Side-chain swaps in a nanobody against a bacterial tetratricopeptide repeat protein

The starting design was a 121-residue nanobody (VHH), modelled with its CDR2 and CDR3 loops lying against the helices of a bacterial tetratricopeptide repeat protein.

Target sequence: MIRRVATVVVALALLGCSCAGREASKAIEKADRAYQAEQYDQARAGYEEVLRRWPNSDAAIRAEEGLERLAKVGATPTPDSP

Starting nanobody: QVQLQESGGGLVQAGGSLRLSCAASRSLSNNVISNWYRQPPGMQRELVATIFIRGTTIYADSVKGRFTISRDRARNTVYLQMNSLKPEDTGVYYCNAYDFPTDLPAPADYWGQGTQVTVSS

Predicted complex (target, then binder):
Amino acid sequence: MIRRVATVVVALALLGCSCAGREASKAIEKADRAYQAEQYDQARAGYEEVLRRWPNSDAAIRAEEGLERLAKVGATPTPDSP
Amino acid sequence: QVQLQESGGGLVQAGGSLRLSCAASRSLSNNVISNWYRQPPGMQRELVATIFIRGTTIYADSVKGRFTISRDRARNTVYLQMNSLKPEDTGVYYCNAYDFPTDLPAPADYWGQGTQVTVSS
């Protein structure tokens, strides 16, 4: 009983990723692959998408770290003209 | 619509200090990246400093160690503390807020009108 309840709770927690959680993970992995391929404009767009669509996710934390890395390689956020 | 208003610019002697403020007319989301840019006379606008959503900062090499960007979320204000000013720091300073609200297909991008900083030798 207790072991089955604990197993179900752990499994539900591990399987508790929503479709949004799985989409966020795929989006951040795609952005990271673009970064590794030195496709910095594509990587930046991917990281910004993650921040916009899933701002409270673990993927959003990784996305901001990605933007910080881009800034350090000289790929700063694109300014808009006033 | 959000408006950004810079203040704190002016004329200062080389070696002096100024503090710029950038106030938003209403609260932005918690997911804002804020920037200061400057445009020296006759030159292109250039990035000066960034403060990221979780508080990490970056600086242009030319201002590193002399300028500090900071944010007061309760006051909807971002600051640029400028110390050890040089004539080369002369220009119009613009603040920028890049807001990632969940209900828009793209980040909301806000700019101030700019404030003049003049550093005399």

Binding was never measured, and every structure and outcome here came from a structure prediction model. Residues are numbered sequentially along each chain, not by an antibody scheme.

In CDR2, Phe52, Ile53, Arg54, Thr56 and Ile58 covered the target's Leu51 and its helical stretch from Ile61 to Ala71. CDR3 reached the target's Glu48, Arg52 and Pro55, while the nanobody's framework residues Tyr37 and Trp111 rested on Pro79 in the target's tail. Each mutant was made from the best design so far and compared with it.

The first mutant was F52W. The nanobody's Phe52 had lain against the target's Glu64, Leu67 and Glu68. The calculation strongly disfavored the swap, and no reliable binding pose emerged. The larger indole probably did not fit the space between these helical side chains.

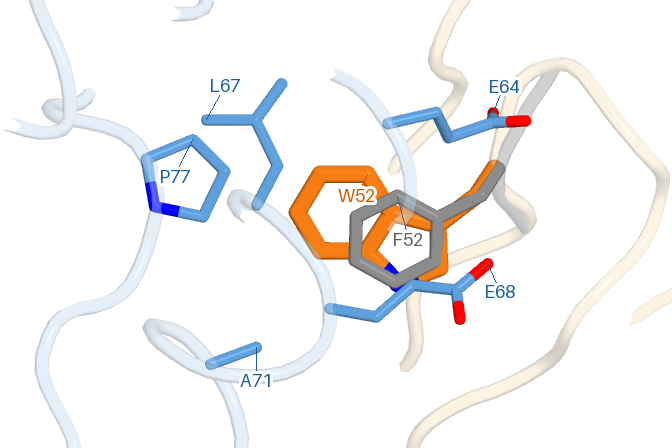
F52W laid onto the earlier design's pose, with the old side chain in gray, the new one in orange and the target's Glu64, Leu67, Glu68, Ala71 and Pro77 in blue. Only one of the repeated predictions is pictured each time, with dashes for its possible hydrogen bonds; the description keeps to bonds found in a majority of the models.

T56G removed a CDR2 side chain that touched the target's Glu68 and hydrogen-bonded to it. The modelled interface deteriorated sharply, and the nanobody could not be placed with confidence. Glycine has no hydroxyl to offer the carboxylate, and it may also have loosened the loop.

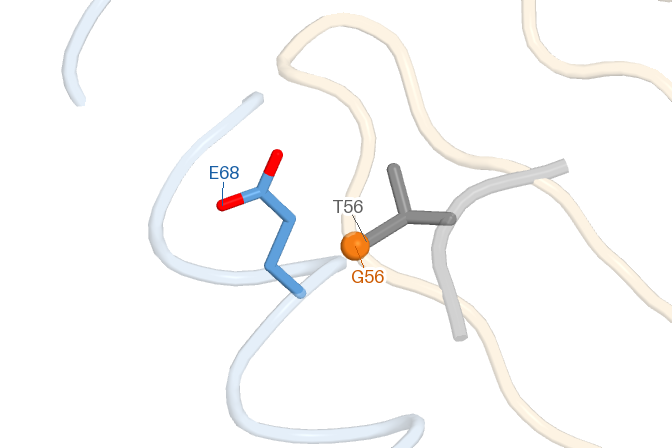
T56G beside the target's Glu68.

I58V/P101V changed both loops. Ile58 had rested on the target's Ala71, while Pro101 only grazed the target's Arg52. This mutant was expected to be a stronger binder, and both swaps were carried forward. Val58 met the target's Lys72 as well as Ala71, whereas Val101 made no lasting contact. The shorter side chain at 58 may have seated better on the helix, or losing proline may have relaxed CDR3, but neither swap was tried alone.

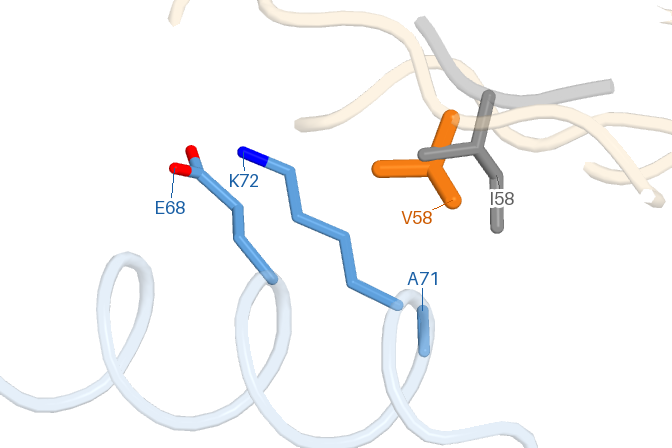
I58V with the target's Glu68, Ala71 and Lys72.

F52Y added a hydroxyl to the ring that sat on the target's Glu64, Leu67 and Glu68. A much weaker binder was predicted, with no dependable pose. The site may have lacked room for the hydroxyl, or a well-placed partner to offset the cost of burying it.

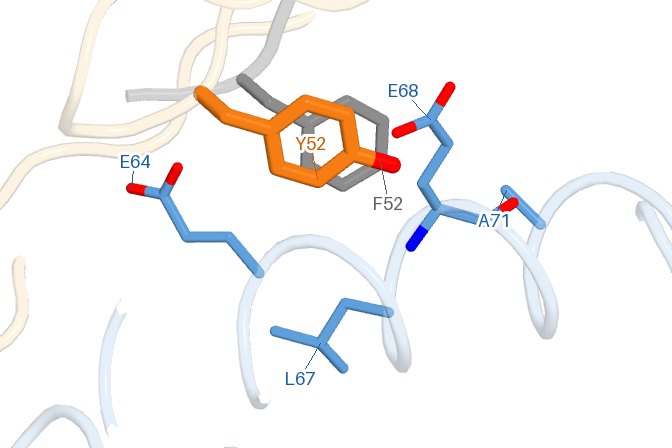
F52Y among the target's Glu64, Leu67, Glu68 and Ala71.

R54H replaced a CDR2 arginine that leaned on the target's Ile61 and held its Glu64 through a salt bridge and a backbone hydrogen bond. The swap was heavily disfavored by the calculation and left the pose uncertain. Histidine is shorter and mostly neutral, so it probably could not stand in for the charge pair.

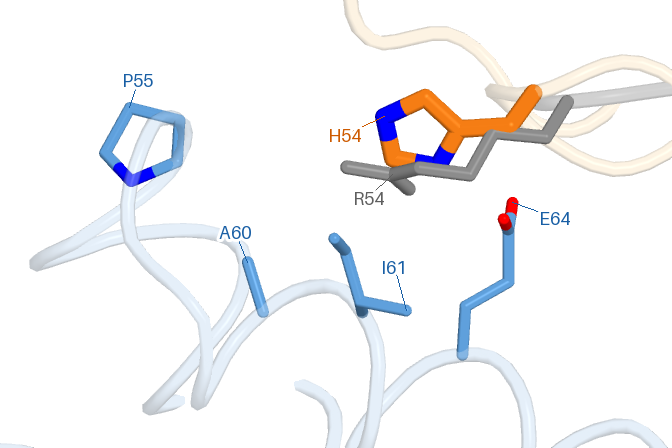
R54H near the target's Pro55, Ala60, Ile61 and Glu64.

T56S took a methyl group from the threonine that touched and hydrogen-bonded to the target's Glu68. The modelled interface improved, and the swap was kept. Ser56 retained the hydrogen bond without pressing against the glutamate, and the nanobody's Pro107 lost its contact with the target's Arg52. Read alongside the glycine mutant, this suggested that the hydroxyl was the useful part and the methyl was dispensable or in the way.

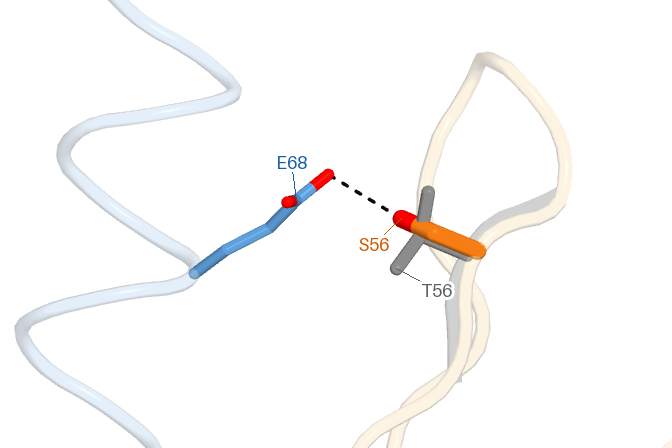
T56S beside the target's Glu68.

A106E put an acid in CDR3, where alanine had made no consistent contact with the target. The calculation disfavored it. Glu106 merely brushed the target's Arg52 and formed no salt bridge. An unpaired charge near a rather acidic surface may have been costly, though the contacts did not settle the cause.

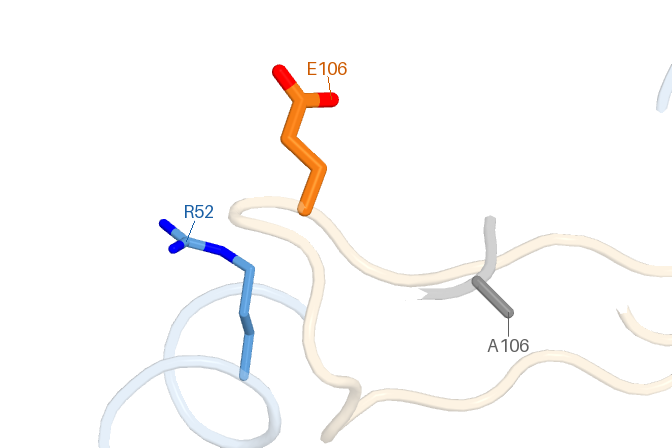
A106E and the target's Arg52, with the old binder laid onto the new pose.

I53N altered a CDR2 residue that nestled against the target's Leu51 and Glu64 and bonded to Glu64 through its backbone. The mutant was expected to be a far weaker binder. Asn53 kept only a glancing contact with Glu64, although the nanobody's Asn31 gained a hydrogen bond to the backbone of the target's Leu51. A polar amide was probably a poor cover for that leucine.

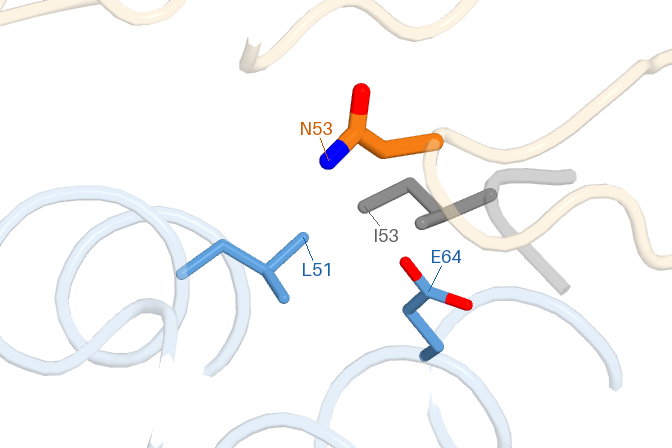
I53N with the target's Leu51 and Glu64.

Y98R replaced a CDR3 tyrosine that had touched the target's Glu48 in the starting design but by now had no stable partner. The calculation favored this mutant, and it became the best design so far. Arg98 formed a salt bridge with Glu48, and the backbone of the nanobody's Leu104 gained a hydrogen bond to the target's Arg52. A long, positive side chain appeared to suit the glutamate better than a ring did.

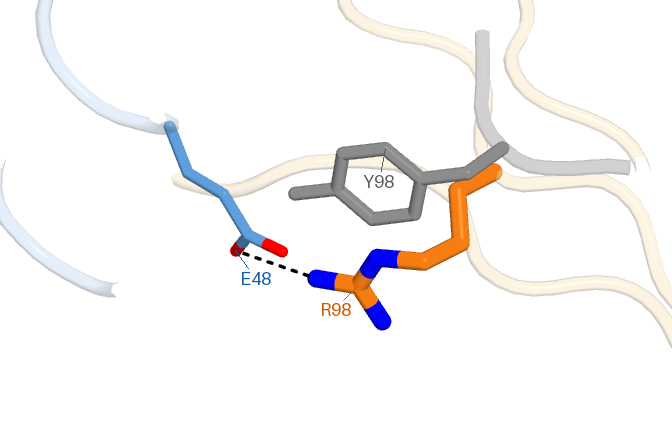
Y98R beside the target's Glu48.

F52I exchanged the ring on the target's Glu64, Leu67 and Glu68 for a branched aliphatic group. The modelled interface deteriorated severely, leaving no trustworthy pose. Hydrophobicity alone seemed insufficient here, and the flat shape of the phenyl ring probably mattered too.

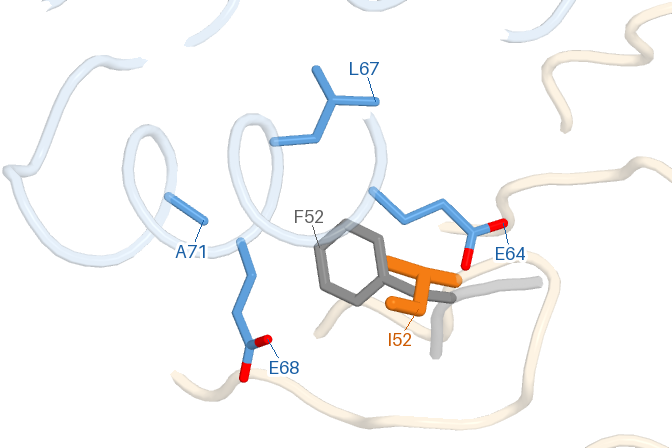
F52I among the target's Glu64, Leu67, Glu68 and Ala71.

F52Y/S56M changed that same ring together with the serine that hydrogen-bonded to the target's Glu68. The pair was strongly disfavored by the calculation, and no convincing complex formed. Tyrosine had been enough to do this earlier, so methionine's share could not be judged, although it lacks serine's hydroxyl.

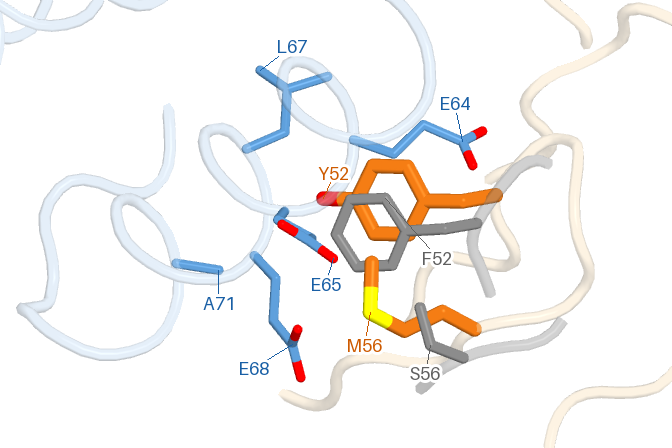
F52Y/S56M with the target's Glu64, Glu65, Leu67, Glu68 and Ala71.

R54Q put a neutral amide in place of the arginine that touched the target's Ile61 and paired with its Glu64. A weaker binder was expected. Gln54 preserved the backbone hydrogen bond to Glu64 but lost the salt bridge and the Ile61 contact, and the nanobody's Thr102 came away from the target's Pro55. The penalty was milder than with histidine, perhaps because glutamine is flexible as well as polar.

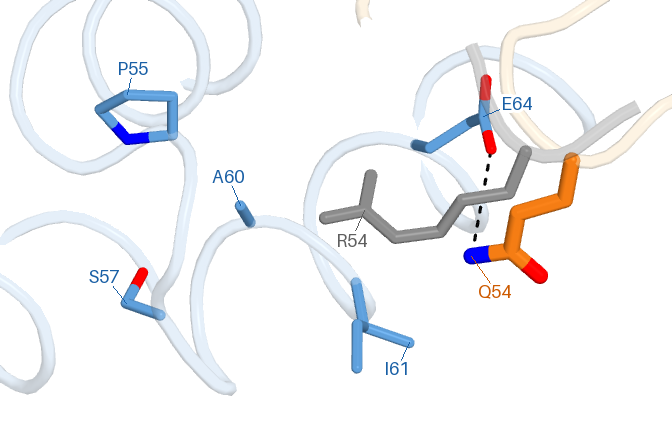
R54Q near the target's Pro55, Ser57, Ala60, Ile61 and Glu64.

R54L gave the same position, with its contacts to the target's Ile61 and Glu64, a purely hydrophobic side chain. The modelled interface deteriorated greatly. Leu54 touched both residues and kept the backbone hydrogen bond, but the salt bridge was gone. The nanobody's Ile53 and Thr102 also stopped packing against the target's Glu64 and Pro55, respectively. Nonpolar contact apparently could not replace a charged partner for the carboxylate.

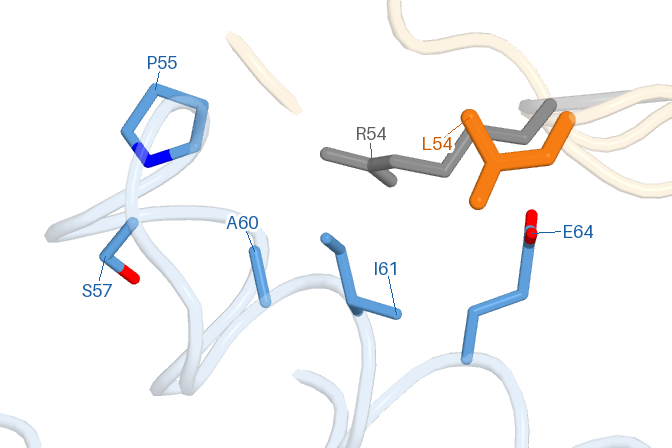
R54L near the target's Pro55, Ser57, Ala60, Ile61 and Glu64.

S34M/L104A combined a swap at a CDR1 serine that had no regular target contact with one at the CDR3 leucine whose backbone bonded to the target's Arg52. The prediction was essentially unchanged, and neither swap was kept. Met34 found no steady partner, and Ala104 made the same backbone bond, which needs no particular side chain. The nanobody's Asn31 gained a hydrogen bond to the target's Leu51 backbone, and its Arg98 settled against the target's Glu48, without net benefit.

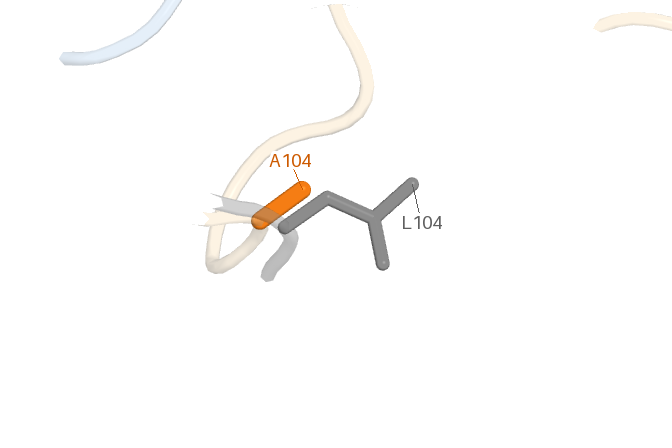
L104A, with no target residue close enough to be drawn.

F52Y/R54M altered both the ring on the target's Glu64, Leu67 and Glu68 and the arginine that met its Ile61 and Glu64. The mutant was expected to bind far more weakly, and its placement was unreliable. Methionine cannot form a salt bridge, but the tyrosine alone could have accounted for the result.

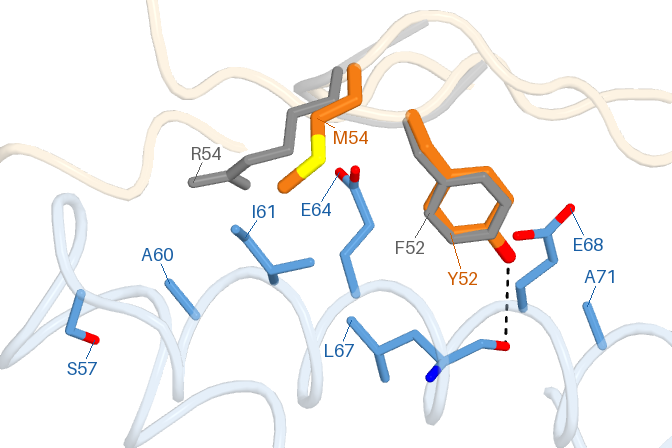
F52Y/R54M with the target's Ile61, Glu64, Leu67, Glu68 and their neighbours.

I53T/R98L replaced the isoleucine on the target's Leu51 and Glu64 and the arginine paired with its Glu48. The calculation disfavored this by a wide margin. Thr53 kept its contacts with Glu64 and added a side-chain hydrogen bond there, but it no longer reached Leu51, whose backbone bonded to the nanobody's Asn31. Leu98 scarcely met Glu48. The lost hydrophobic contact and the lost salt bridge were both plausible causes, and their effects could not be separated.

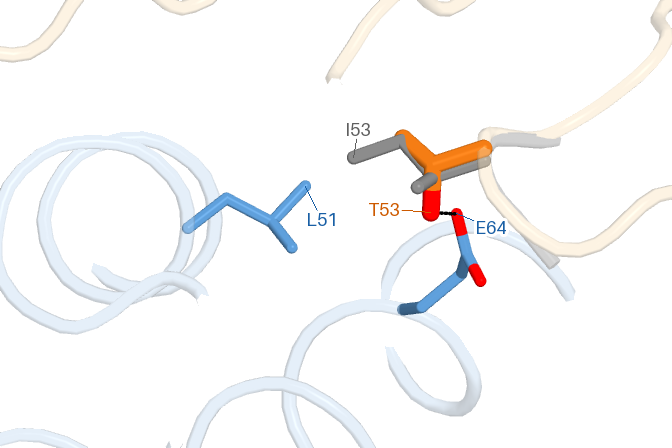
I53T with the target's Leu51 and Glu64.

F100W enlarged the CDR3 ring that lay across the target's Glu48, Leu51 and Arg52. The modelled interface deteriorated sharply. Trp100 touched the same residues, so the contacts did not explain the loss. The bulkier ring may have fitted them less comfortably.

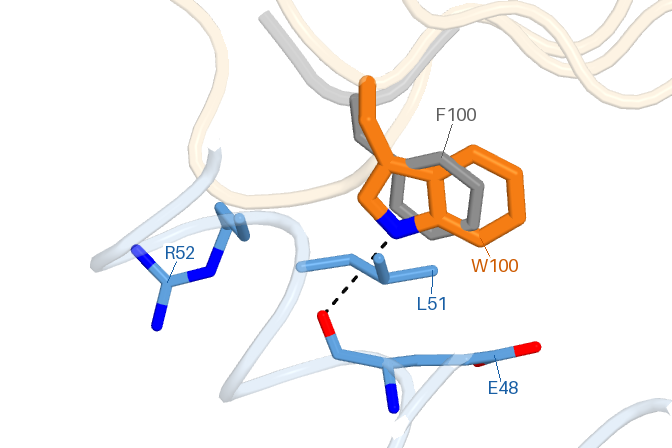
F100W against the target's Glu48, Leu51 and Arg52.

L104A, now on its own, shortened the residue whose backbone bonded to the target's Arg52. The calculation was indifferent, and leucine stayed. The backbone bond survived, the nanobody's Asp103 gained a backbone-to-backbone hydrogen bond with Arg52, and its Pro107 touched that arginine again. Its Arg98 also came near the like-charged Arg44 of the target. As in the paired mutant, the leucine side chain seemed to contribute little.

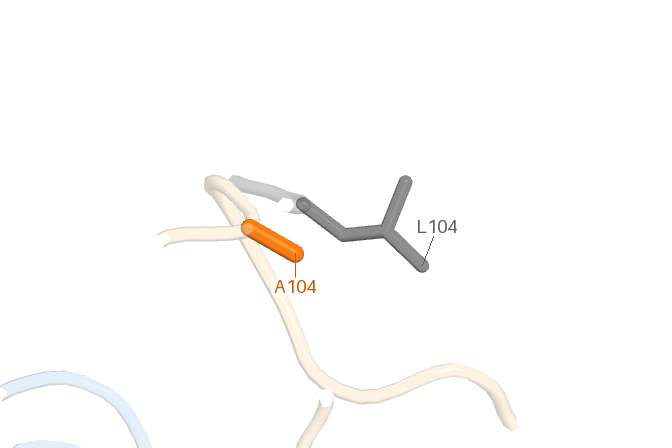
L104A, with no target residue near enough to appear.

F52W was then repeated on the best design so far, where Phe52 still lay on the target's Glu64, Leu67 and Glu68. Again a much weaker binder was expected, with no credible pose. The swaps adopted in the meantime had apparently made no room for an indole.

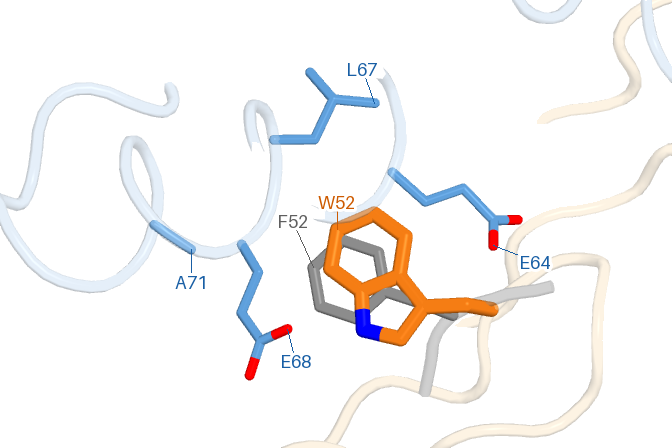
F52W among the target's Glu64, Leu67, Glu68 and Ala71.

The best design overall carried T56S/I58V/Y98R/P101V. The calculation strongly favored it over the starting design, and its interface was predicted with confidence.

Final nanobody: QVQLQESGGGLVQAGGSLRLSCAASRSLSNNVISNWYRQPPGMQRELVATIFIRGSTVYADSVKGRFTISRDRARNTVYLQMNSLKPEDTGVYYCNARDFVTDLPAPADYWGQGTQVTVSS

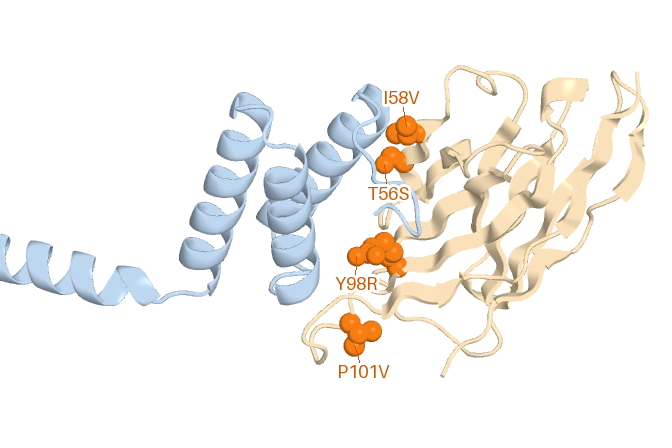
The whole final complex, with the target in pale blue, the nanobody in pale orange and the side chains that differ from the start as orange spheres.

Taken together, the predictions favored a binder that gave the target's helical glutamates polar or positive partners and covered the nearby leucines with closely sized hydrophobic groups. The polar partners were Arg54 for the target's Glu64, Arg98 for its Glu48 and the small hydroxyl-bearing Ser56 for its Glu68. The hydrophobic cover came from Phe52 on the target's Leu67, and from Ile53 and Phe100 on its Leu51. Val58, against the target's Ala71 and Lys72, was favored together with Val101. The nanobody's framework residues Tyr37, Leu47 and Trp111 met the target's tail but were never varied, and its position 104 accepted either leucine or alanine.

On the nanobody, the predictions argued against tryptophan at 52 or 100, tyrosine or isoleucine at 52, asparagine at 53, glycine at 56 and glutamate at 106. They also disfavored every replacement tried for Arg54, even those that kept its backbone hydrogen bond to the target's Glu64.